An exposed protein surface that mixes charged side chains with a few hydrophobic ones poses a problem of desolvation: a binder must replace the water it displaces from polar groups while fitting closely over the nonpolar ones. The target here was the wHTH domain-containing DNA-binding protein Rv2175c from Actinomycetes, and the binder was a nanobody. Nothing was measured in a laboratory; all structures and outcomes came from computation.

Target sequence: MSETTGQVRFLRVAAVATRIGASESKVRIMIRKKLIAAERDGERGMYLVPETECDRYLADRRARSAA

Starting nanobody: QVQLQESGGGLVQTGGSLRLSCKASGRTSSILTMAWSRQAPGKQREFVASINWRSGSTYYSGSVKGRFTVSRDNAKETVYLQMNDLKPEDSAVYYCAAIAHPPGLPSDILDLYWGRGTQVTVSS

Folding the sequences together gives this model.
């Protein structure tokens, strides 16, 4: 049983797009292809992307460019 | 910045009712949506119900629709989950969550808070 409270920061698609330098359409495609992890806010809610997932994506992209 | 405290869990017979409460404190003016989720042992946490703070719109998972009602008391900064016609498969830890927009940041940035949960056990 978890008794720990918590907090996590999420970005909606528009903020993800700004953070990673892509269009909102491309972000939605990346989510559907599971290239960026996302959760939904409720049964029919919008995508919510953890801030740490955006950071992971950018780090992975930098690593591919350096390789 | 937002603290959540769930209460109202307990043991109840199949077909019975419980009402859960979630009191919000701290920077509650930033809250956009309150939600309930639940997690049974060995299962993934699942969405139960949510209520949009300003519009009052509610959303329910298919498994609880028609049996559970989420509501808010503005004066008490409290969200409720009325659970009727309870079944053994409703047994879980129920978590209250809040989605808030941090002041001074763009509206596309959201903080999710959750409480420590309250146990609901439905006996046969």
């Amino acid at each position: 049983m978890s008794e720990t409270t918590g907090q996590v920061r999420f970005l909606r698609v528009a903020a993800v797009a700004t953070r990673i330098g892509a269009s909102e359409s491309k972000v939605r495609i990346m989510i559907r292809k599971k290239l960026i992890a996302a959760e939904r806010d409720g049964e029919r809610g919008m995508y919510l992307v953890p801030e740490t997932e955006c950071d992971r994506y950018l780090a992975d992209r930098r690593a591919r460019s350096a390789a | 910045q937002v603290q959540l405290q769930e209460s109202g869990g307990g043991l109840v017979q199949t077909g019975g009712s419980l009402r859960l409460s979630c009191k919000a404190s701290g920077r509650t003016s930033s809250i956009l949506t309150m939600a309930w989720s639940r997690q049974a042992p060995g299962k993934q946490r699942e969405f139960v119900a949510s209520i949009n703070w300003r519009s009052g719109s509610t959303y329910y998972s298919g498994s609880v629709k028609g049996r559970f009602t989420v509501s808010r008391d503005n004066a008490k900064e409290t969200v409720y989950l009325q659970m009727n016609d309870l079944k053994p498969e409703d047994s879980a830890v129920y978590y209250c969550a809040a989605i808030a927009h941090p002041p001074g940041l763009p509206s596309d940035i959201l903080d999710l808070y959750w409480g420590r949960g309250t146990q609901v056990t439905v006996s046969s």

Numbering runs sequentially along each chain, rather than by an antibody scheme. Every swap was in the nanobody, and each mutant was compared with the working design, the best so far. The starting nanobody could not be placed on the target with confidence.

The first mutant, L110D, put an acid in place of a CDR3 leucine that had no reliable contacts. It ranked lower. Its placement remained uncertain, so no contact could explain the drop.

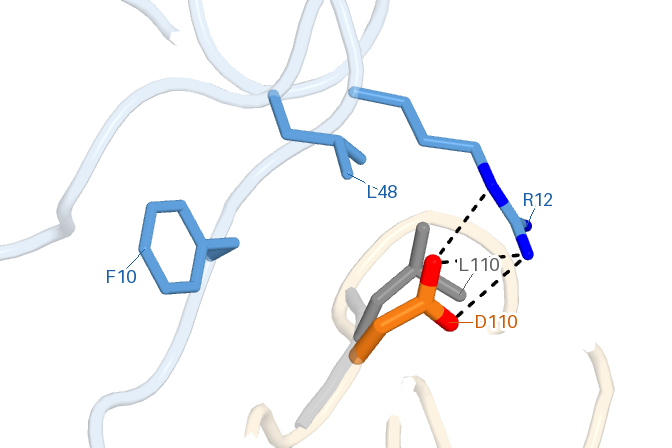
L110D with target Phe10, Arg12 and Leu48, showing the old side chain in gray, the new one in orange and target residues in blue. Each close-up shows one of several predicted models, with close polar atoms joined by dashes; some don't hold up in repeat predictions, and the text doesn't count them.

I109R gave a positive charge to the neighboring position, where Ile109 likewise had no established partner. Predicted binding was weaker. Again no dependable pose emerged to suggest why.

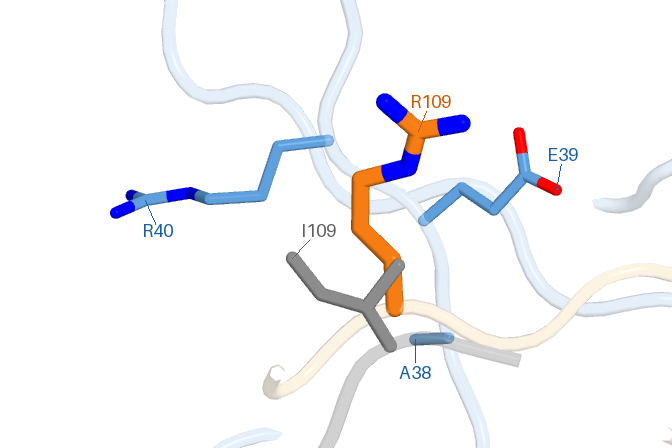
I109R with target Ala38, Glu39 and Arg40, the old binder overlaid on the new pose.

D108E lengthened a CDR3 acid, also without known contacts, by one carbon. Predicted binding was essentially unchanged, and the nanobody still had no settled position.

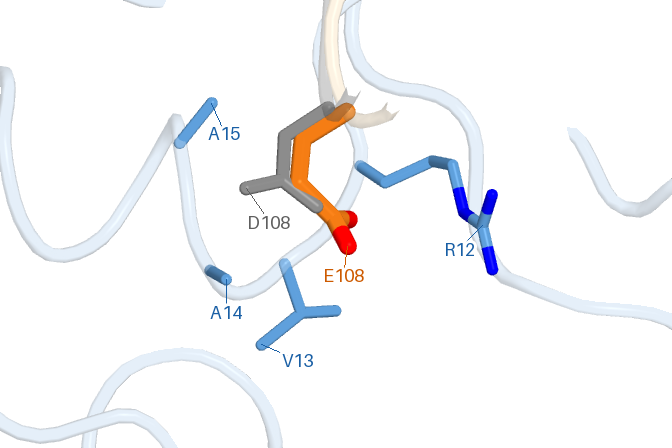
D108E with target Arg12, Val13, Ala14 and Ala15.

L112R replaced another unplaced CDR3 leucine with arginine. This mutant ranked higher and became the working design. A defined pose appeared, in which Arg112 formed a backbone hydrogen bond with target Val8, lay against Phe10 and made a salt bridge to Glu39. Arginine probably suited this spot because its hydrocarbon stem could cover an aromatic ring while its charged tip reached an acid. CDR3 now ran along the target's Gln7–Leu11 strand, pairing backbone to backbone as in a β-sheet.

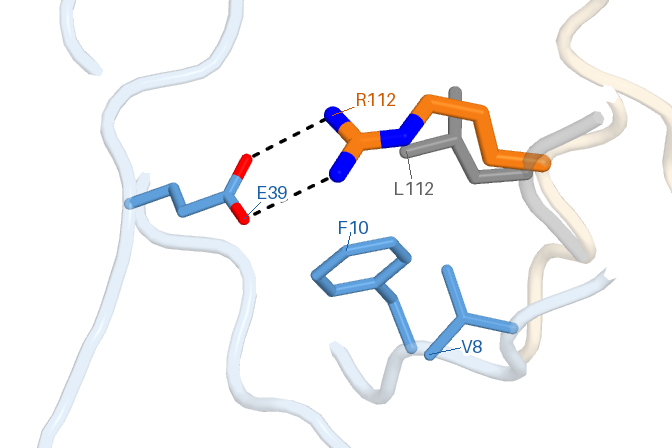
L112R with target Val8, Phe10 and Glu39.

Next came Y113R, at a CDR3 tyrosine that rested on target Gln7. Predicted binding stayed about the same, and tyrosine was retained. The arginine kept that packing and hydrogen-bonded to Gln7. Elsewhere, framework Phe47 met target Asp41 and Gly42, and Ile109 met target Leu11, while Trp114 lost its backbone bond to target Gly6 and Arg116 left target Glu3. The gains and losses may have cancelled.

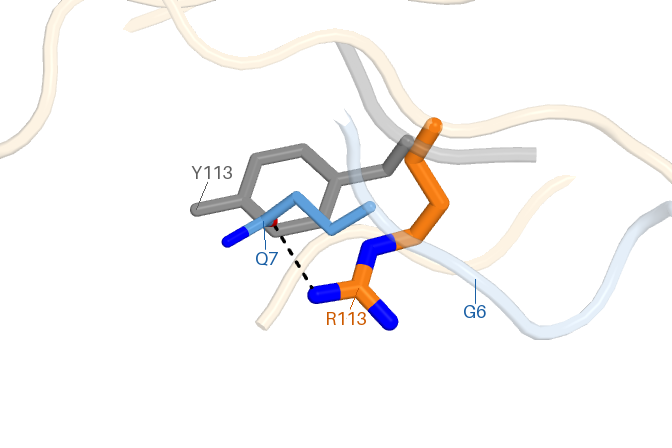
Y113R with target Gly6 and Gln7.

L110Y enlarged a leucine that now shared a backbone hydrogen bond with target Phe10 and packed against Arg12. The swap was predicted to weaken binding. Tyrosine preserved both interactions, and only the distant contact of nanobody Arg116 with target Glu3 disappeared, so the contacts left the decline largely unexplained.

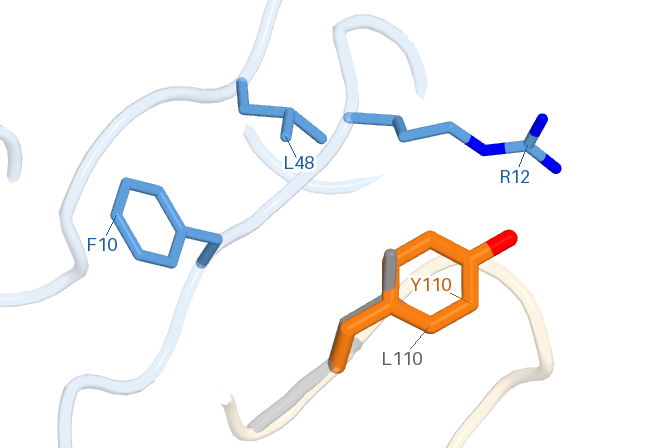
L110Y with target Phe10, Arg12 and Leu48.

R112I substituted a branched hydrophobic residue for the arginine that engaged target Val8, Phe10 and Glu39. Predicted binding was greatly reduced, and the pose became unreliable. Isoleucine could not form the salt bridge, which had probably helped hold the loop in register.

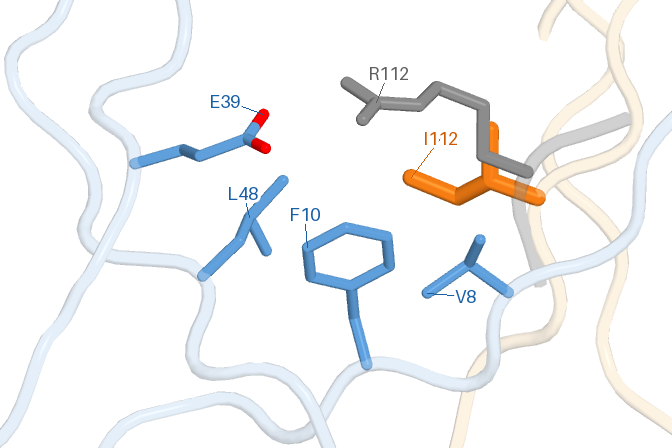
R112I with target Val8, Phe10, Glu39 and Leu48.

In D108Y, an aromatic ring replaced an aspartate that packed on target Arg12 and hydrogen-bonded to it through the backbone. The mutant was expected to be a weaker binder. It had no trustworthy pose, perhaps because the ring lacked room where the target's strand gave way to a helix.

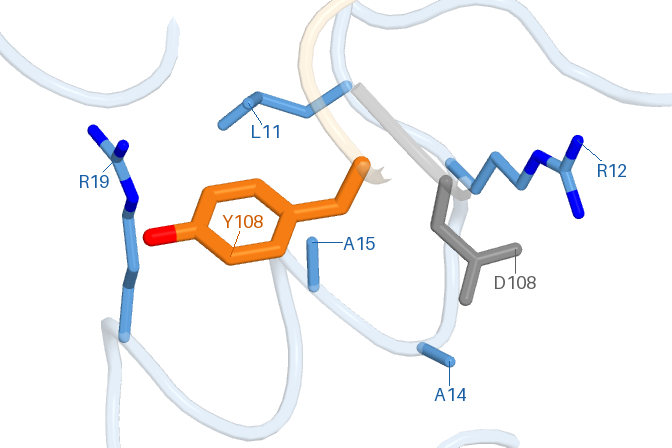
D108Y with target Leu11, Arg12, Ala14, Ala15 and Arg19.

Y113Q exchanged the ring lying on target Gln7 for a flexible amide. The ranking hardly moved, so the swap was not kept. Glutamine only grazed target Thr5, Gly6 and Gln7. Nanobody Phe47 and Ile109 picked up target Gly42 and Leu11, respectively, and Arg116 lost target Glu3. With three different side chains faring alike, position 113 appeared tolerant.

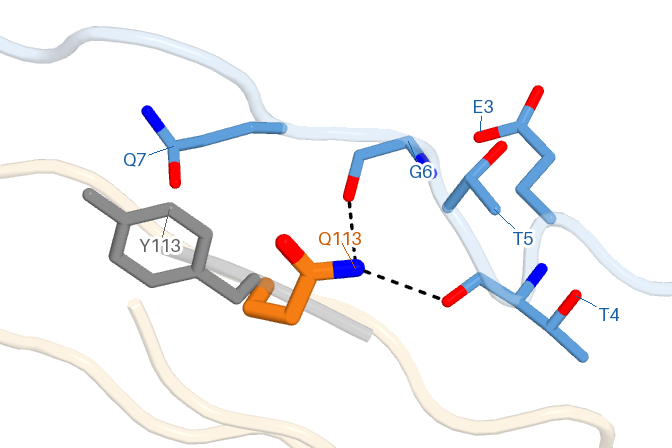
Y113Q with target residues Glu3 through Gln7.

D108W put tryptophan in place of the aspartate bonded to and packed against target Arg12. Predicted binding was reduced. As with tyrosine, the model could no longer place the nanobody confidently, consistent with limited space at this position.

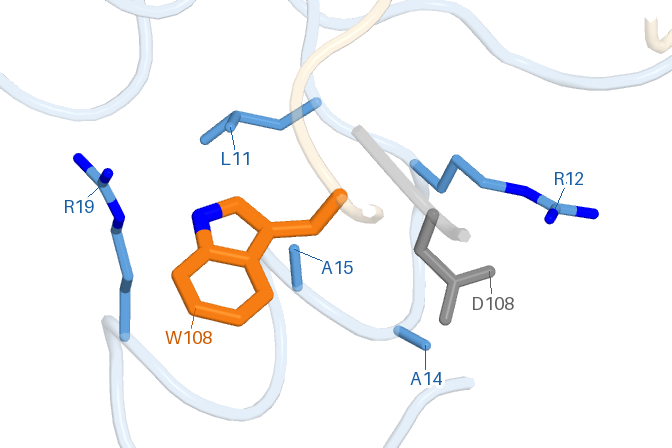
D108W with target Leu11, Arg12, Ala14, Ala15 and Arg19.

R112M offered a long, flexible, neutral chain where arginine touched target Val8, Phe10 and Glu39. It ranked lower, and the defined pose was lost. Leucine, isoleucine and methionine had now all fallen short of arginine, suggesting that hydrophobic packing was insufficient without a charge to meet Glu39.

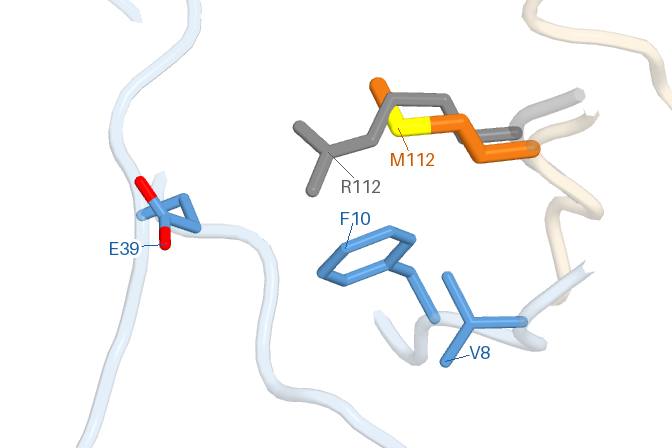
R112M with target Val8, Phe10 and Glu39.

D108G removed the side chain of the aspartate that contacted target Arg12 through both packing and its backbone. Predicted binding was stronger, and the swap joined L112R in the working design. Gly108 gave up the packing but kept the backbone hydrogen bond. The aspartate had made no salt bridge to Arg12, so its charge may have contributed little, and glycine may have let the loop approach with less crowding or strain.

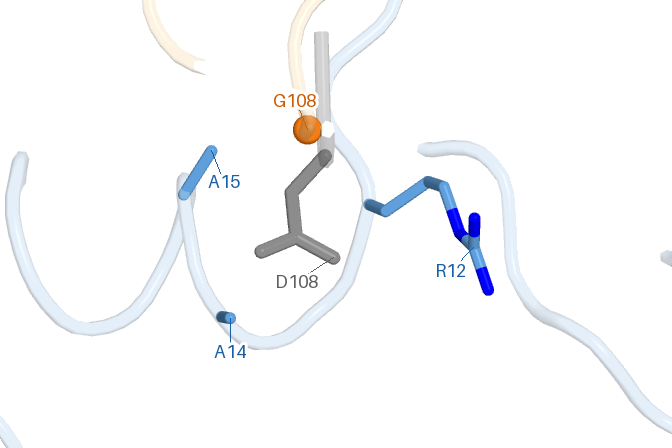
D108G with target Arg12, Ala14 and Ala15.

D111P introduced proline at a CDR3 aspartate that packed on and hydrogen-bonded to target Gln7 and formed a salt bridge with Arg9. The mutant ranked far lower, with no convincing pose. Proline removed the charge and restricted the backbone in the middle of the paired segment; either effect could have been responsible.

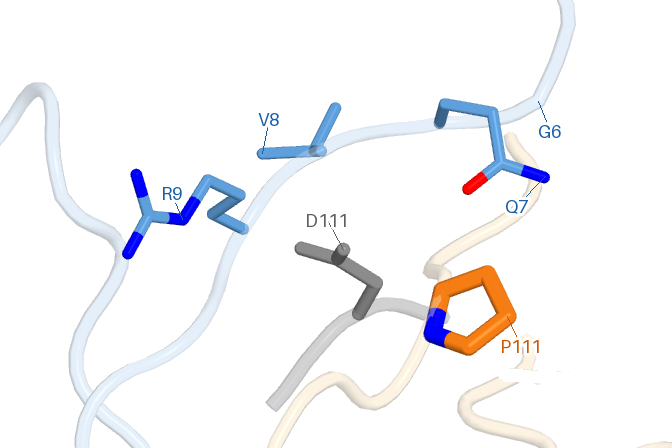
D111P with target Gly6, Gln7, Val8 and Arg9.

G108F added a phenyl ring to the glycine whose backbone bonded to target Arg12. Predicted binding was much weaker, and the placement again became uncertain. All three aromatic residues tried here had behaved as though there was too little room, although this one was compared with glycine rather than aspartate.

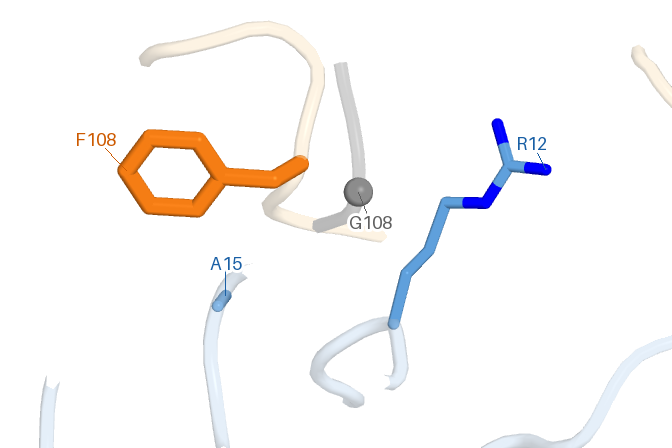
G108F with target Arg12 and Ala15.

I99Y changed an isoleucine near the start of CDR3 that had no consistent contact with the target. Predicted binding improved, and the swap was carried forward. Tyr99 packed against target Phe10 and Leu48, and the pose shifted: nanobody Phe47 reached target Asp41, CDR2 Tyr59 reached Arg44, and Leu110 reached Met46. The longer aromatic side chain probably bridged a gap to this hydrophobic patch, although the added contacts elsewhere may have shared in the gain.

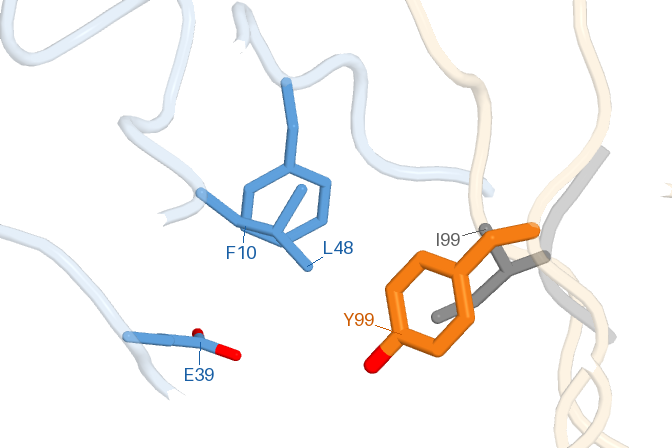
I99Y with target Phe10, Glu39 and Leu48.

S50H altered a CDR2 serine that only brushed target Asp41. The mutant was expected to be a stronger binder and became the working design. His50 packed against Asp41 and hydrogen-bonded to it, plausibly because histidine could offer a donor at a distance that serine could not span. The gain came even though Tyr99 lost its packing on target Phe10 and Tyr113 lost a hydrogen bond to target Gln7.

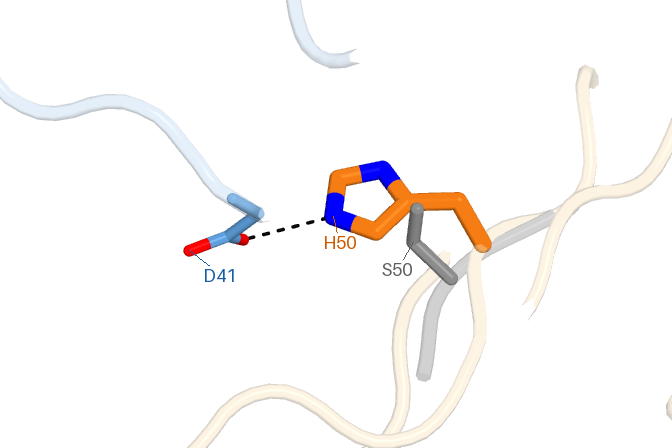
S50H with target Asp41.

The best design overall was therefore I99Y/S50H/D108G/L112R. It ranked far higher than the starting nanobody, and its interface was predicted with confidence.

Final nanobody: QVQLQESGGGLVQTGGSLRLSCKASGRTSSILTMAWSRQAPGKQREFVAHINWRSGSTYYSGSVKGRFTVSRDNAKETVYLQMNDLKPEDSAVYYCAAYAHPPGLPSGILDRYWGRGTQVTVSS

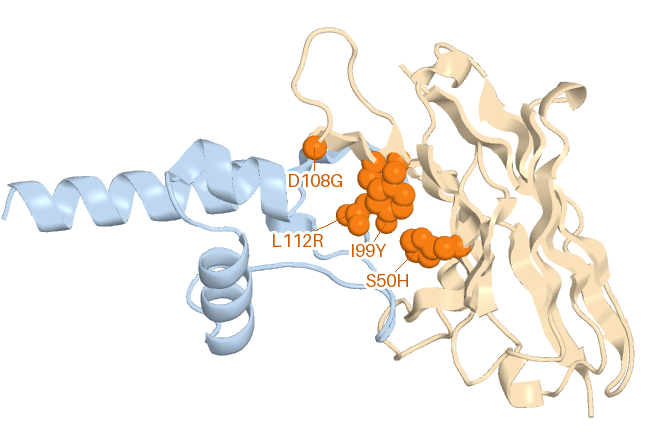
The whole final complex, with the target in pale blue, the nanobody in pale orange and the side chains that differ from the start as orange spheres.

The predictions favored a binder that laid CDR3 along the target's exposed strand, with positions 108, 110 and 112 making backbone hydrogen bonds to target Arg12, Phe10 and Val8, respectively. Side chains supplied complementary charges: Arg112 paired with target Glu39 while covering Phe10, and Asp111 paired with target Arg9, against which nanobody Pro102 and Ile109 also packed. Glycine was preferred at 108, leucine over tyrosine at 110, and tyrosine over isoleucine at 99, where the ring reached target Leu48. A second contact area used His50 as a hydrogen-bonding partner for target Asp41, with the rings of Phe47 and Tyr59 resting on the target's Asp41–Gly45 loop. Position 113 allowed some freedom. The predictions argued against aromatic bulk at 108, proline at 111, and a hydrophobic residue in place of the arginine at 112.